Student: What surface does this nanobody cover on its target, a type II toxin-antitoxin system MqsA family antitoxin?

Target sequence: MKCVICKNGETKPGRATVTLERQETTLVIKNVPAEVCANCGEEYVDEKAASRLLKTAEEVAQRGVQVDVRSYEAA

Starting nanobody: EVQLVESGGGLVQAGGSLRLSCAASGRPIIYYAMGWFRQAPGKERTFVARIRAGDGIIYYADSVKGRFTISRDNAKNTVYLQMNSLKPEDTAIYYCAASDTRLGHDYKYYWGQGTQVTVSS

Here is the predicted structure of the unmutated complex.
Amino acid sequence: MKCVICKNGETKPGRATVTLERQETTLVIKNVPAEVCANCGEEYVDEKAASRLLKTAEEVAQRGVQVDVRSYEAA
Amino acid sequence: EVQLVESGGGLVQAGGSLRLSCAASGRPIIYYAMGWFRQAPGKERTFVARIRAGDGIIYYADSVKGRFTISRDNAKNTVYLQMNSLKPEDTAIYYCAASDTRLGHDYKYYWGQGTQVTVSS
């Protein structure tokens, strides 16, 4: 797809490290599937994966964890 | 939550150099992709340089490759843009940016207030 940030590049399949913050909680998820702009490196995660990450961040925050680092899993 | 303050802008002759700094507070920059954008008068904000979170891969706009260098100092929570061989076309307000990865339609960019760079011919 055309990158909406730099407006000059096209995205290619790649991986991203996603950091989500909720109050005192920081969740870092490595190796998330993403489209990555070949020009500026902007990372786009689709809605299905995004929904999973956002649900995980809420669950981790509710448990009171301060920092959680993990790899992306399809399950 | 991350707050960004740029500094180091100014007036410089063509062919000269400037080093911009972006001091971050609130959160460690290691969690963000960090970058620089610029906006010339009457133009849209455009990409200059970016360091990805995680793997640290660096990207440059074609117009600045070989002249500009982005770097970061995690201990000082600061990102730099070394600008060499400056041209009048580099005149713009330069913005430091920190970004979360875009999650579907949800995306968050944190911007500084900008620092003016003026290159006289």

Tutor: It covers the target's strands around T17 to E21 and G41 to Y44, loops holding I5 and C40, and a helix bearing A50 and L54. Numbering is sequential along each chain, not an antibody scheme. All structures and binding outcomes here are computed, and none has been tested experimentally.

Student: What happens to the nanobody with Y to F at position 31, Y to I at 59 and D to I at 100?

Tutor: They are predicted to impair binding. Y31 in CDR1 lay against target T19 and V28, Y59 in CDR2 covered target A38 to G41, and D100 in CDR3 hardly made contact. The variant has no reliable pose, leaving the cause open.

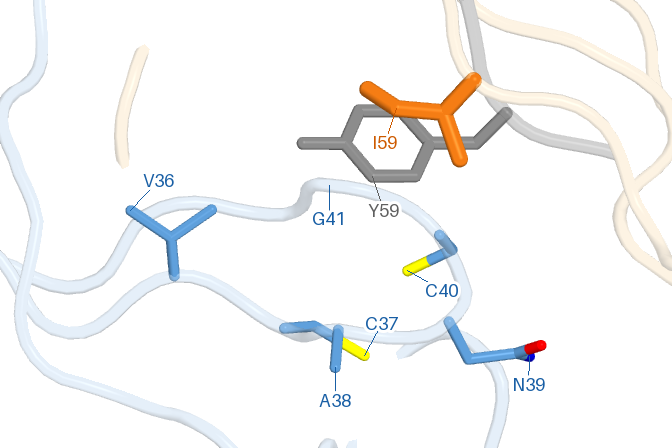
Y to I at position 59 near target V36 to G41, with the old side chain gray, the new orange and target residues blue. Dashes in these pictures mark polar contacts in a single prediction; a bond that most other predictions lack is treated as absent in the text.

Student: And R to Q at position 52 with Y to M at 109?

Tutor: Expect much lower affinity, with no dependable pose. R52 bonded to the target's R15 backbone and paired with E43, while Y109 hydrogen-bonded to target E42. Losing partners for those acids may be costly.

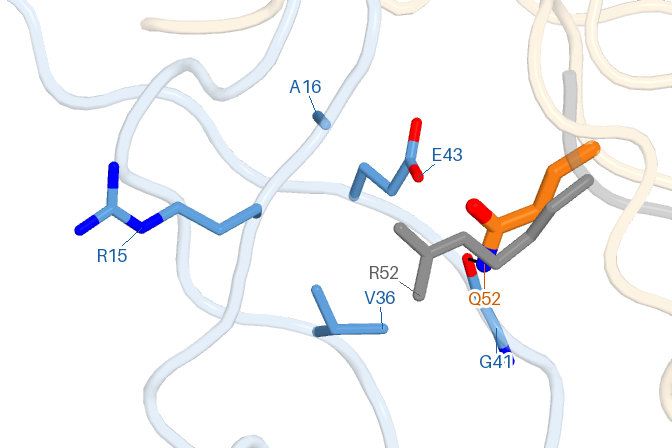
R to Q at position 52 near target R15 and E43.

Student: Y to T at position 31, T to A at 101 and G to F at 104?

Tutor: These are expected to enhance affinity, giving the best design so far. T31 still meets target T19, and A101 gives up hydrogen bonds to target T17 and E43. F104 keeps the backbone bond to target V45 and adds contact with E47, which may help, though no mutation is isolated.

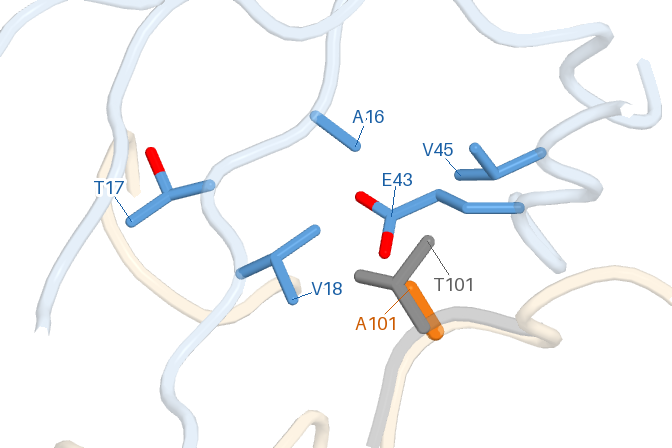
T to A at position 101 near target T17, V18 and E43.

Student: From there, A to Y at position 101 and F to R at 104?

Tutor: Predicted binding is severely impaired, and the pose is uncertain. A101 sat close to target V18, E43 and V45, where tyrosine may not fit. F104's contact with target E47 is also at stake.

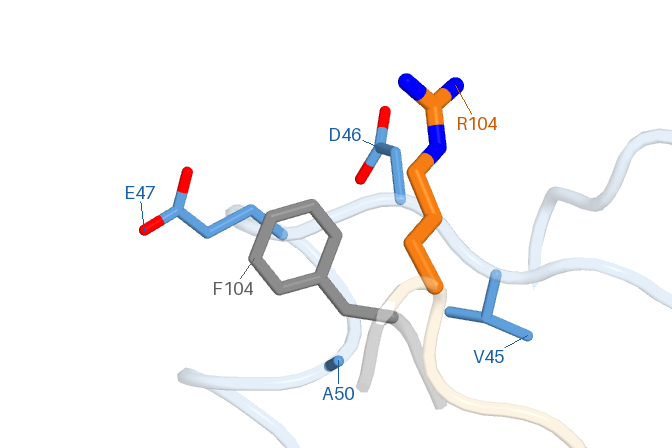
F to R at position 104, overlaid on the earlier pose, near target V45 to E47.

Student: A to P at position 101 with R to F at 102?

Tutor: This pair is predicted to improve binding and is carried forward. P101 nestles against target A16, V18 and E43. F102 retains the backbone bonds to target E43 and V45 and rests against Y44. Proline may stiffen CDR3 in a shape suited to that strand pairing.

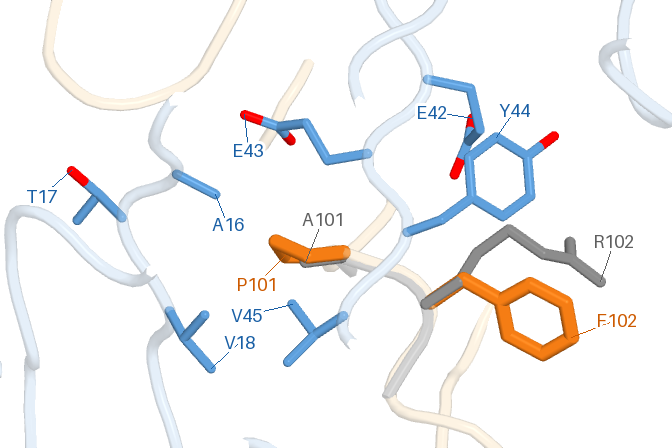
R to F at position 102 and A to P at 101 near target A16 to V18 and E42 to V45.

Student: Y to F at position 59 and F to G at 104?

Tutor: Predicted affinity is essentially unchanged, so neither is kept. F59 covers the same target stretch, A38 to G41, and G104 still bonds to target V45. The hydroxyl at 59 and the ring at 104 both look dispensable.

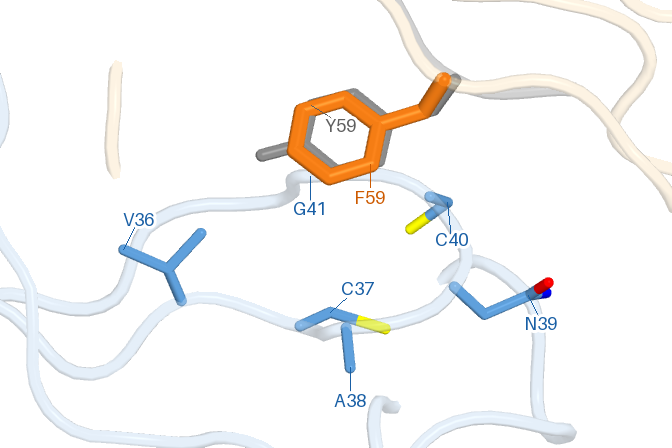
Y to F at position 59 near target A38 to G41.

Student: R to N at position 27, Y to P at 59 and D to E at 106?

Tutor: They are expected to reduce affinity sharply, and no convincing pose emerges. R27 touched target T19 and E21, while D106 had no steady partner. Proline removes the ring covering target C40 and could distort the nanobody's strand.

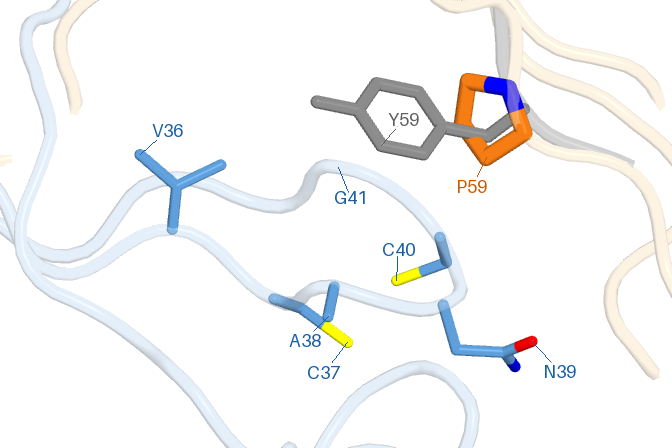
Y to P at position 59, overlaid on the earlier pose, near target A38 to G41.

Student: R to Y at position 50, P to A at 101 and L to I at 103?

Tutor: A large drop in affinity is expected, without a trustworthy pose. R50 formed salt bridges with target E42 and E43, which tyrosine cannot. P101 and L103 both met target V18, so their replacements may also loosen hydrophobic packing.

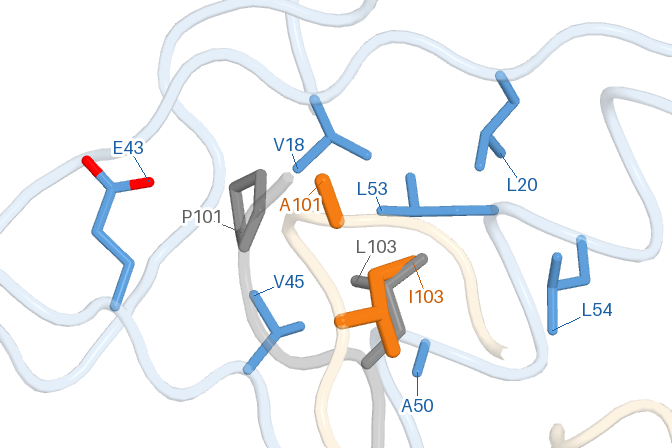
L to I at position 103 and P to A at 101 near target V18, V45 and A50.

Student: R to T at position 52, F to Y at 102 and F to S at 104?

Tutor: The prediction is impaired binding. Y102 preserves the backbone pairing, but T52 loses the bonds to target R15 and E43, and S104 loses the bond to target V45. R50 also parts from target E43, leaving that acid without its arginine partners.

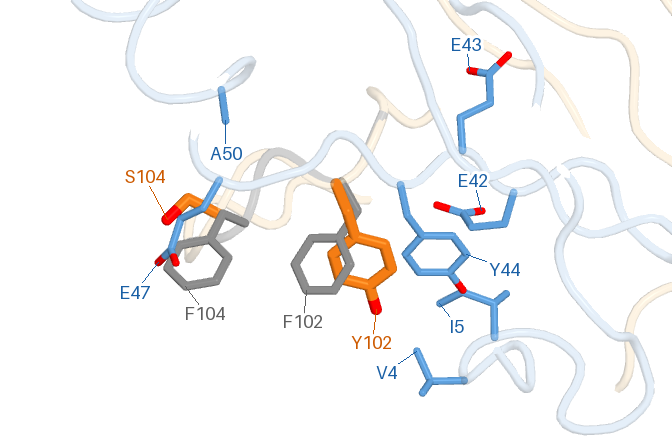
F to Y at position 102 and F to S at 104 near target Y44, E47 and A50.

Student: T to N at position 31, R to Q at 50 and S to R at 99?

Tutor: These are predicted to impair binding greatly, leaving the pose unresolved. T31 and S99 only grazed target T19 and E42, respectively. Glutamine removes R50's charge beside the target's acids, and arginine at 99 evidently offers no rescue.

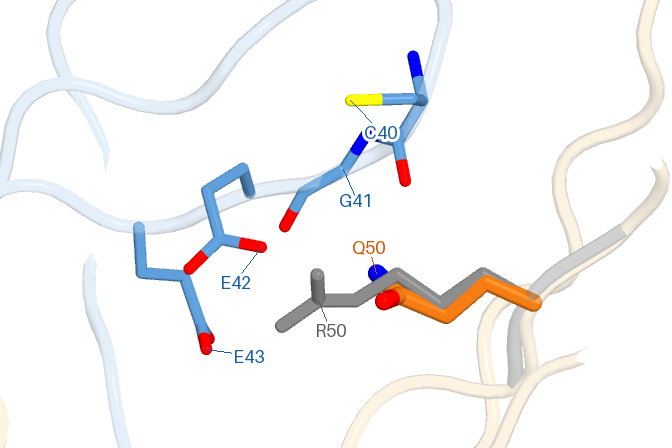
R to Q at position 50, overlaid on the earlier pose, near target E42 and E43.

Student: D to K at position 100, F to G at 104 and Y to L at 109?

Tutor: Affinity is expected to rise, making this the best design so far. K100 makes little contact, but a positive charge may suit nearby target E42. G104 keeps its backbone bond. L109 meets target I5, while S99 takes over hydrogen bonding to E42 and R27 regains a salt bridge with target E21.

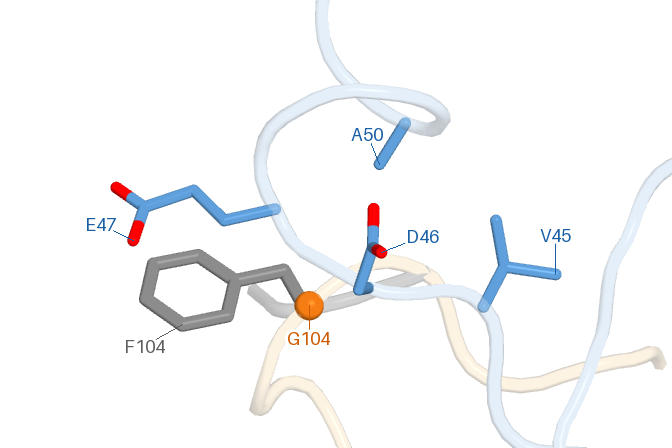
F to G at position 104 near target V45 to E47.

Student: R to K at position 50 with F to Y at 102?

Tutor: Binding is predicted to suffer badly. K50 keeps the salt bridge to target E42 but loses R50's bond to the G41 backbone, so charge alone may be insufficient. Y102 loses F102's contacts with target I5 and E42, and G104's bond to target V45 disappears.

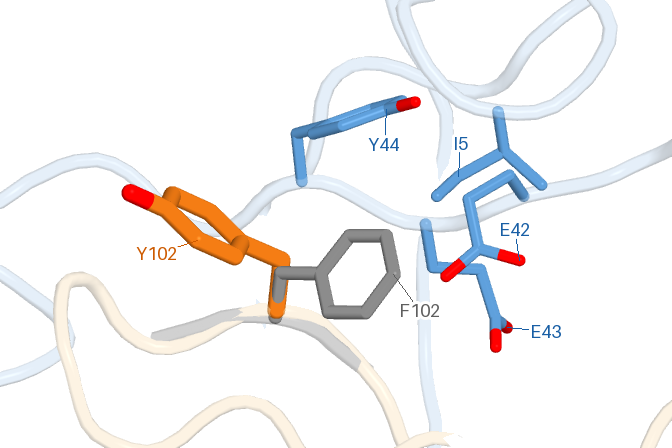
F to Y at position 102 near target I5 and E42 to Y44.

Student: R to Y at position 52, L to M at 103 and Y to E at 107?

Tutor: They are expected to reduce affinity heavily, with no credible pose. R52 paired with target E43, L103 lay among target V18, V45, A50 and L54, and Y107 touched target V4 and Y44. Removing a positive charge while adding a negative one probably suits this acidic surface poorly.

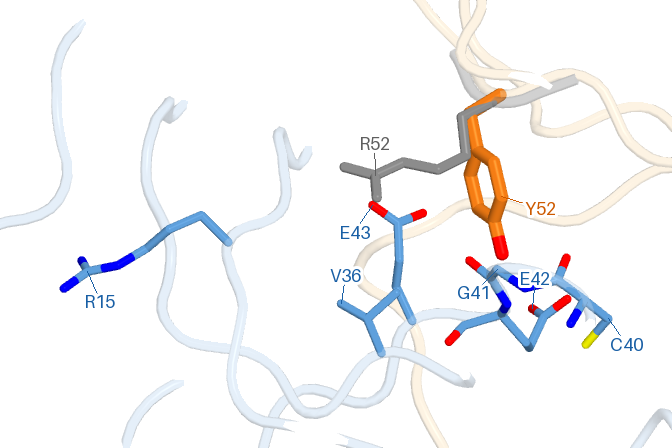
R to Y at position 52, overlaid on the earlier pose, near target R15 and E43.

Student: Y to I at position 59 with F to Y at 102?

Tutor: Predicted binding is much weaker. I59 only skims target N39 to G41, which Y59 covered. Y102 again loses target I5, and G104's backbone bond goes too, suggesting that the added hydroxyl shifts CDR3.

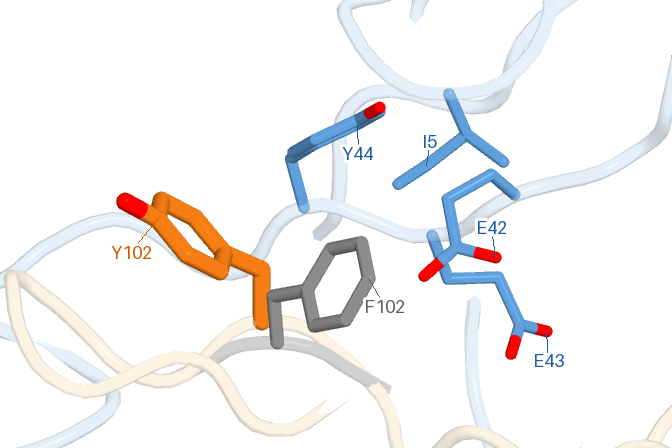
F to Y at position 102 near target I5 and E42 to Y44.

Student: P to T at position 101 and F to R at 102?

Tutor: Restoring these starting residues is expected to reduce affinity steeply. T101 gains a hydrogen bond to target E43 but loses A16. R102 loses target I5, and Y107 leaves target V4 and Y44. Nonpolar packing seems worth more here than the added bond.

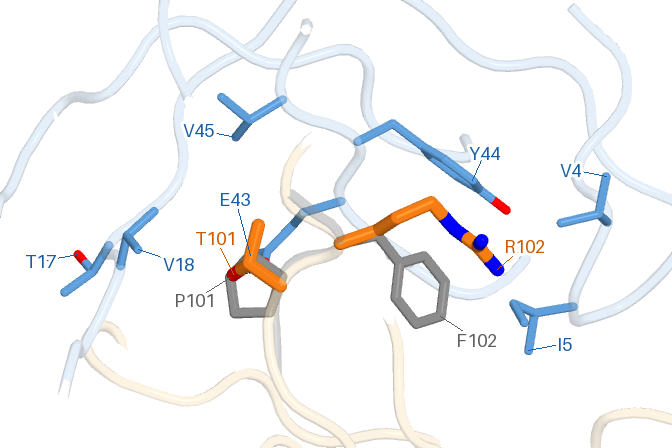
F to R at position 102 and P to T at 101 near target I5, V18, E43 and Y44.

Student: K to L at position 100, F to L at 102 and G to P at 104?

Tutor: They are predicted to impair binding considerably. L100 remains peripheral, while L102 loses the packing against target I5 and Y44 and the backbone bond to E43. P104 has no amide hydrogen to donate, which probably explains its lost bond to target V45.

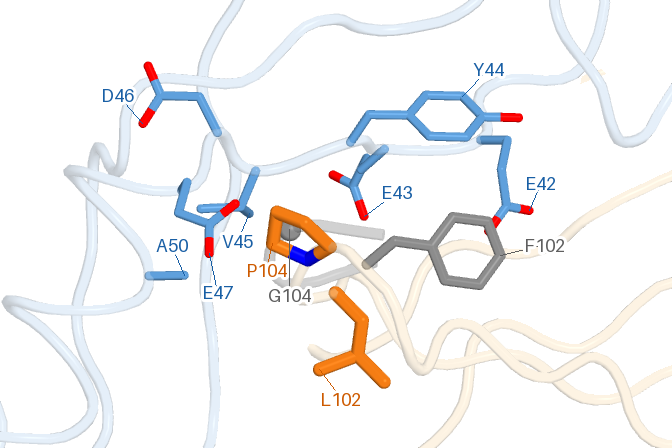
F to L at position 102 and G to P at 104 near target E42 to E47.

Student: Y to I at position 59 and L to Q at 109?

Tutor: Lower affinity is expected. Q109 keeps target I5 and adds a hydrogen bond to E42, but I59 again makes scant contact with target N39 to G41. That flat stretch may prefer a ring.

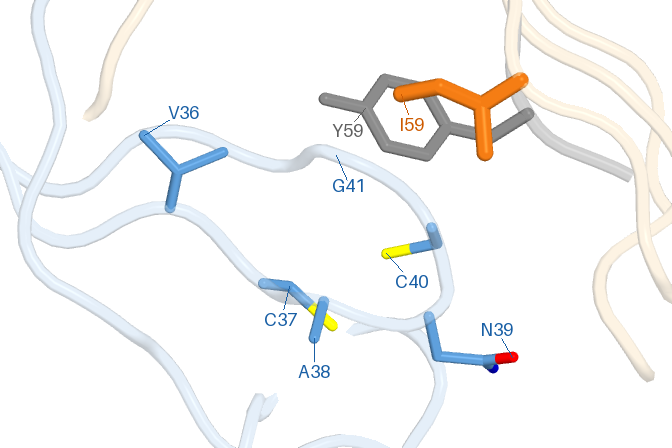
Y to I at position 59 near target N39 to G41.

Student: Which design comes out best overall?

Tutor: The one from round eleven, carrying T31, K100, P101, F102 and L109. It has a confidently modelled interface and is predicted to bind far better than the start.

Its sequence: EVQLVESGGGLVQAGGSLRLSCAASGRPIITYAMGWFRQAPGKERTFVARIRAGDGIIYYADSVKGRFTISRDNAKNTVYLQMNSLKPEDTAIYYCAASKPFLGHDYKLYWGQGTQVTVSS

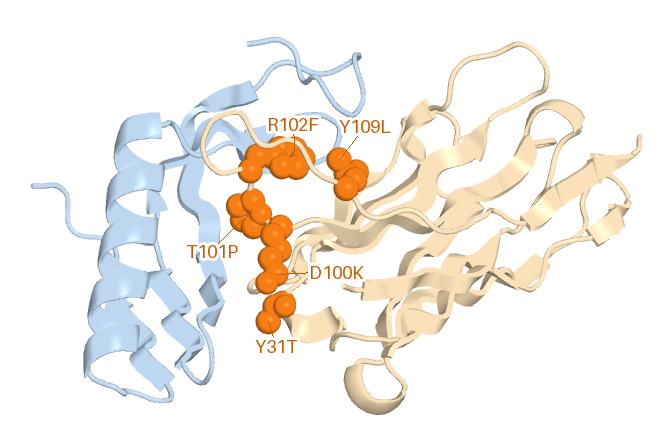
The whole final complex, with the target pale blue, the nanobody pale orange and side chains differing from the start as orange spheres.

Student: So what does this target want from a binder?

Tutor: The predictions favor a CDR3 whose backbone pairs with target E43 and V45: proline at 101, phenylalanine at 102 against target I5 and Y44, leucine at 103 in the hydrophobic patch by V18, and glycine or phenylalanine at 104. They also favor arginines at 50 and 52 for target E42 and E43, and an aromatic ring at 59 over target C40. They disfavor replacing those arginines, bulk at 101, tyrosine at 102 and proline at 104, though each was tried only alongside other mutations.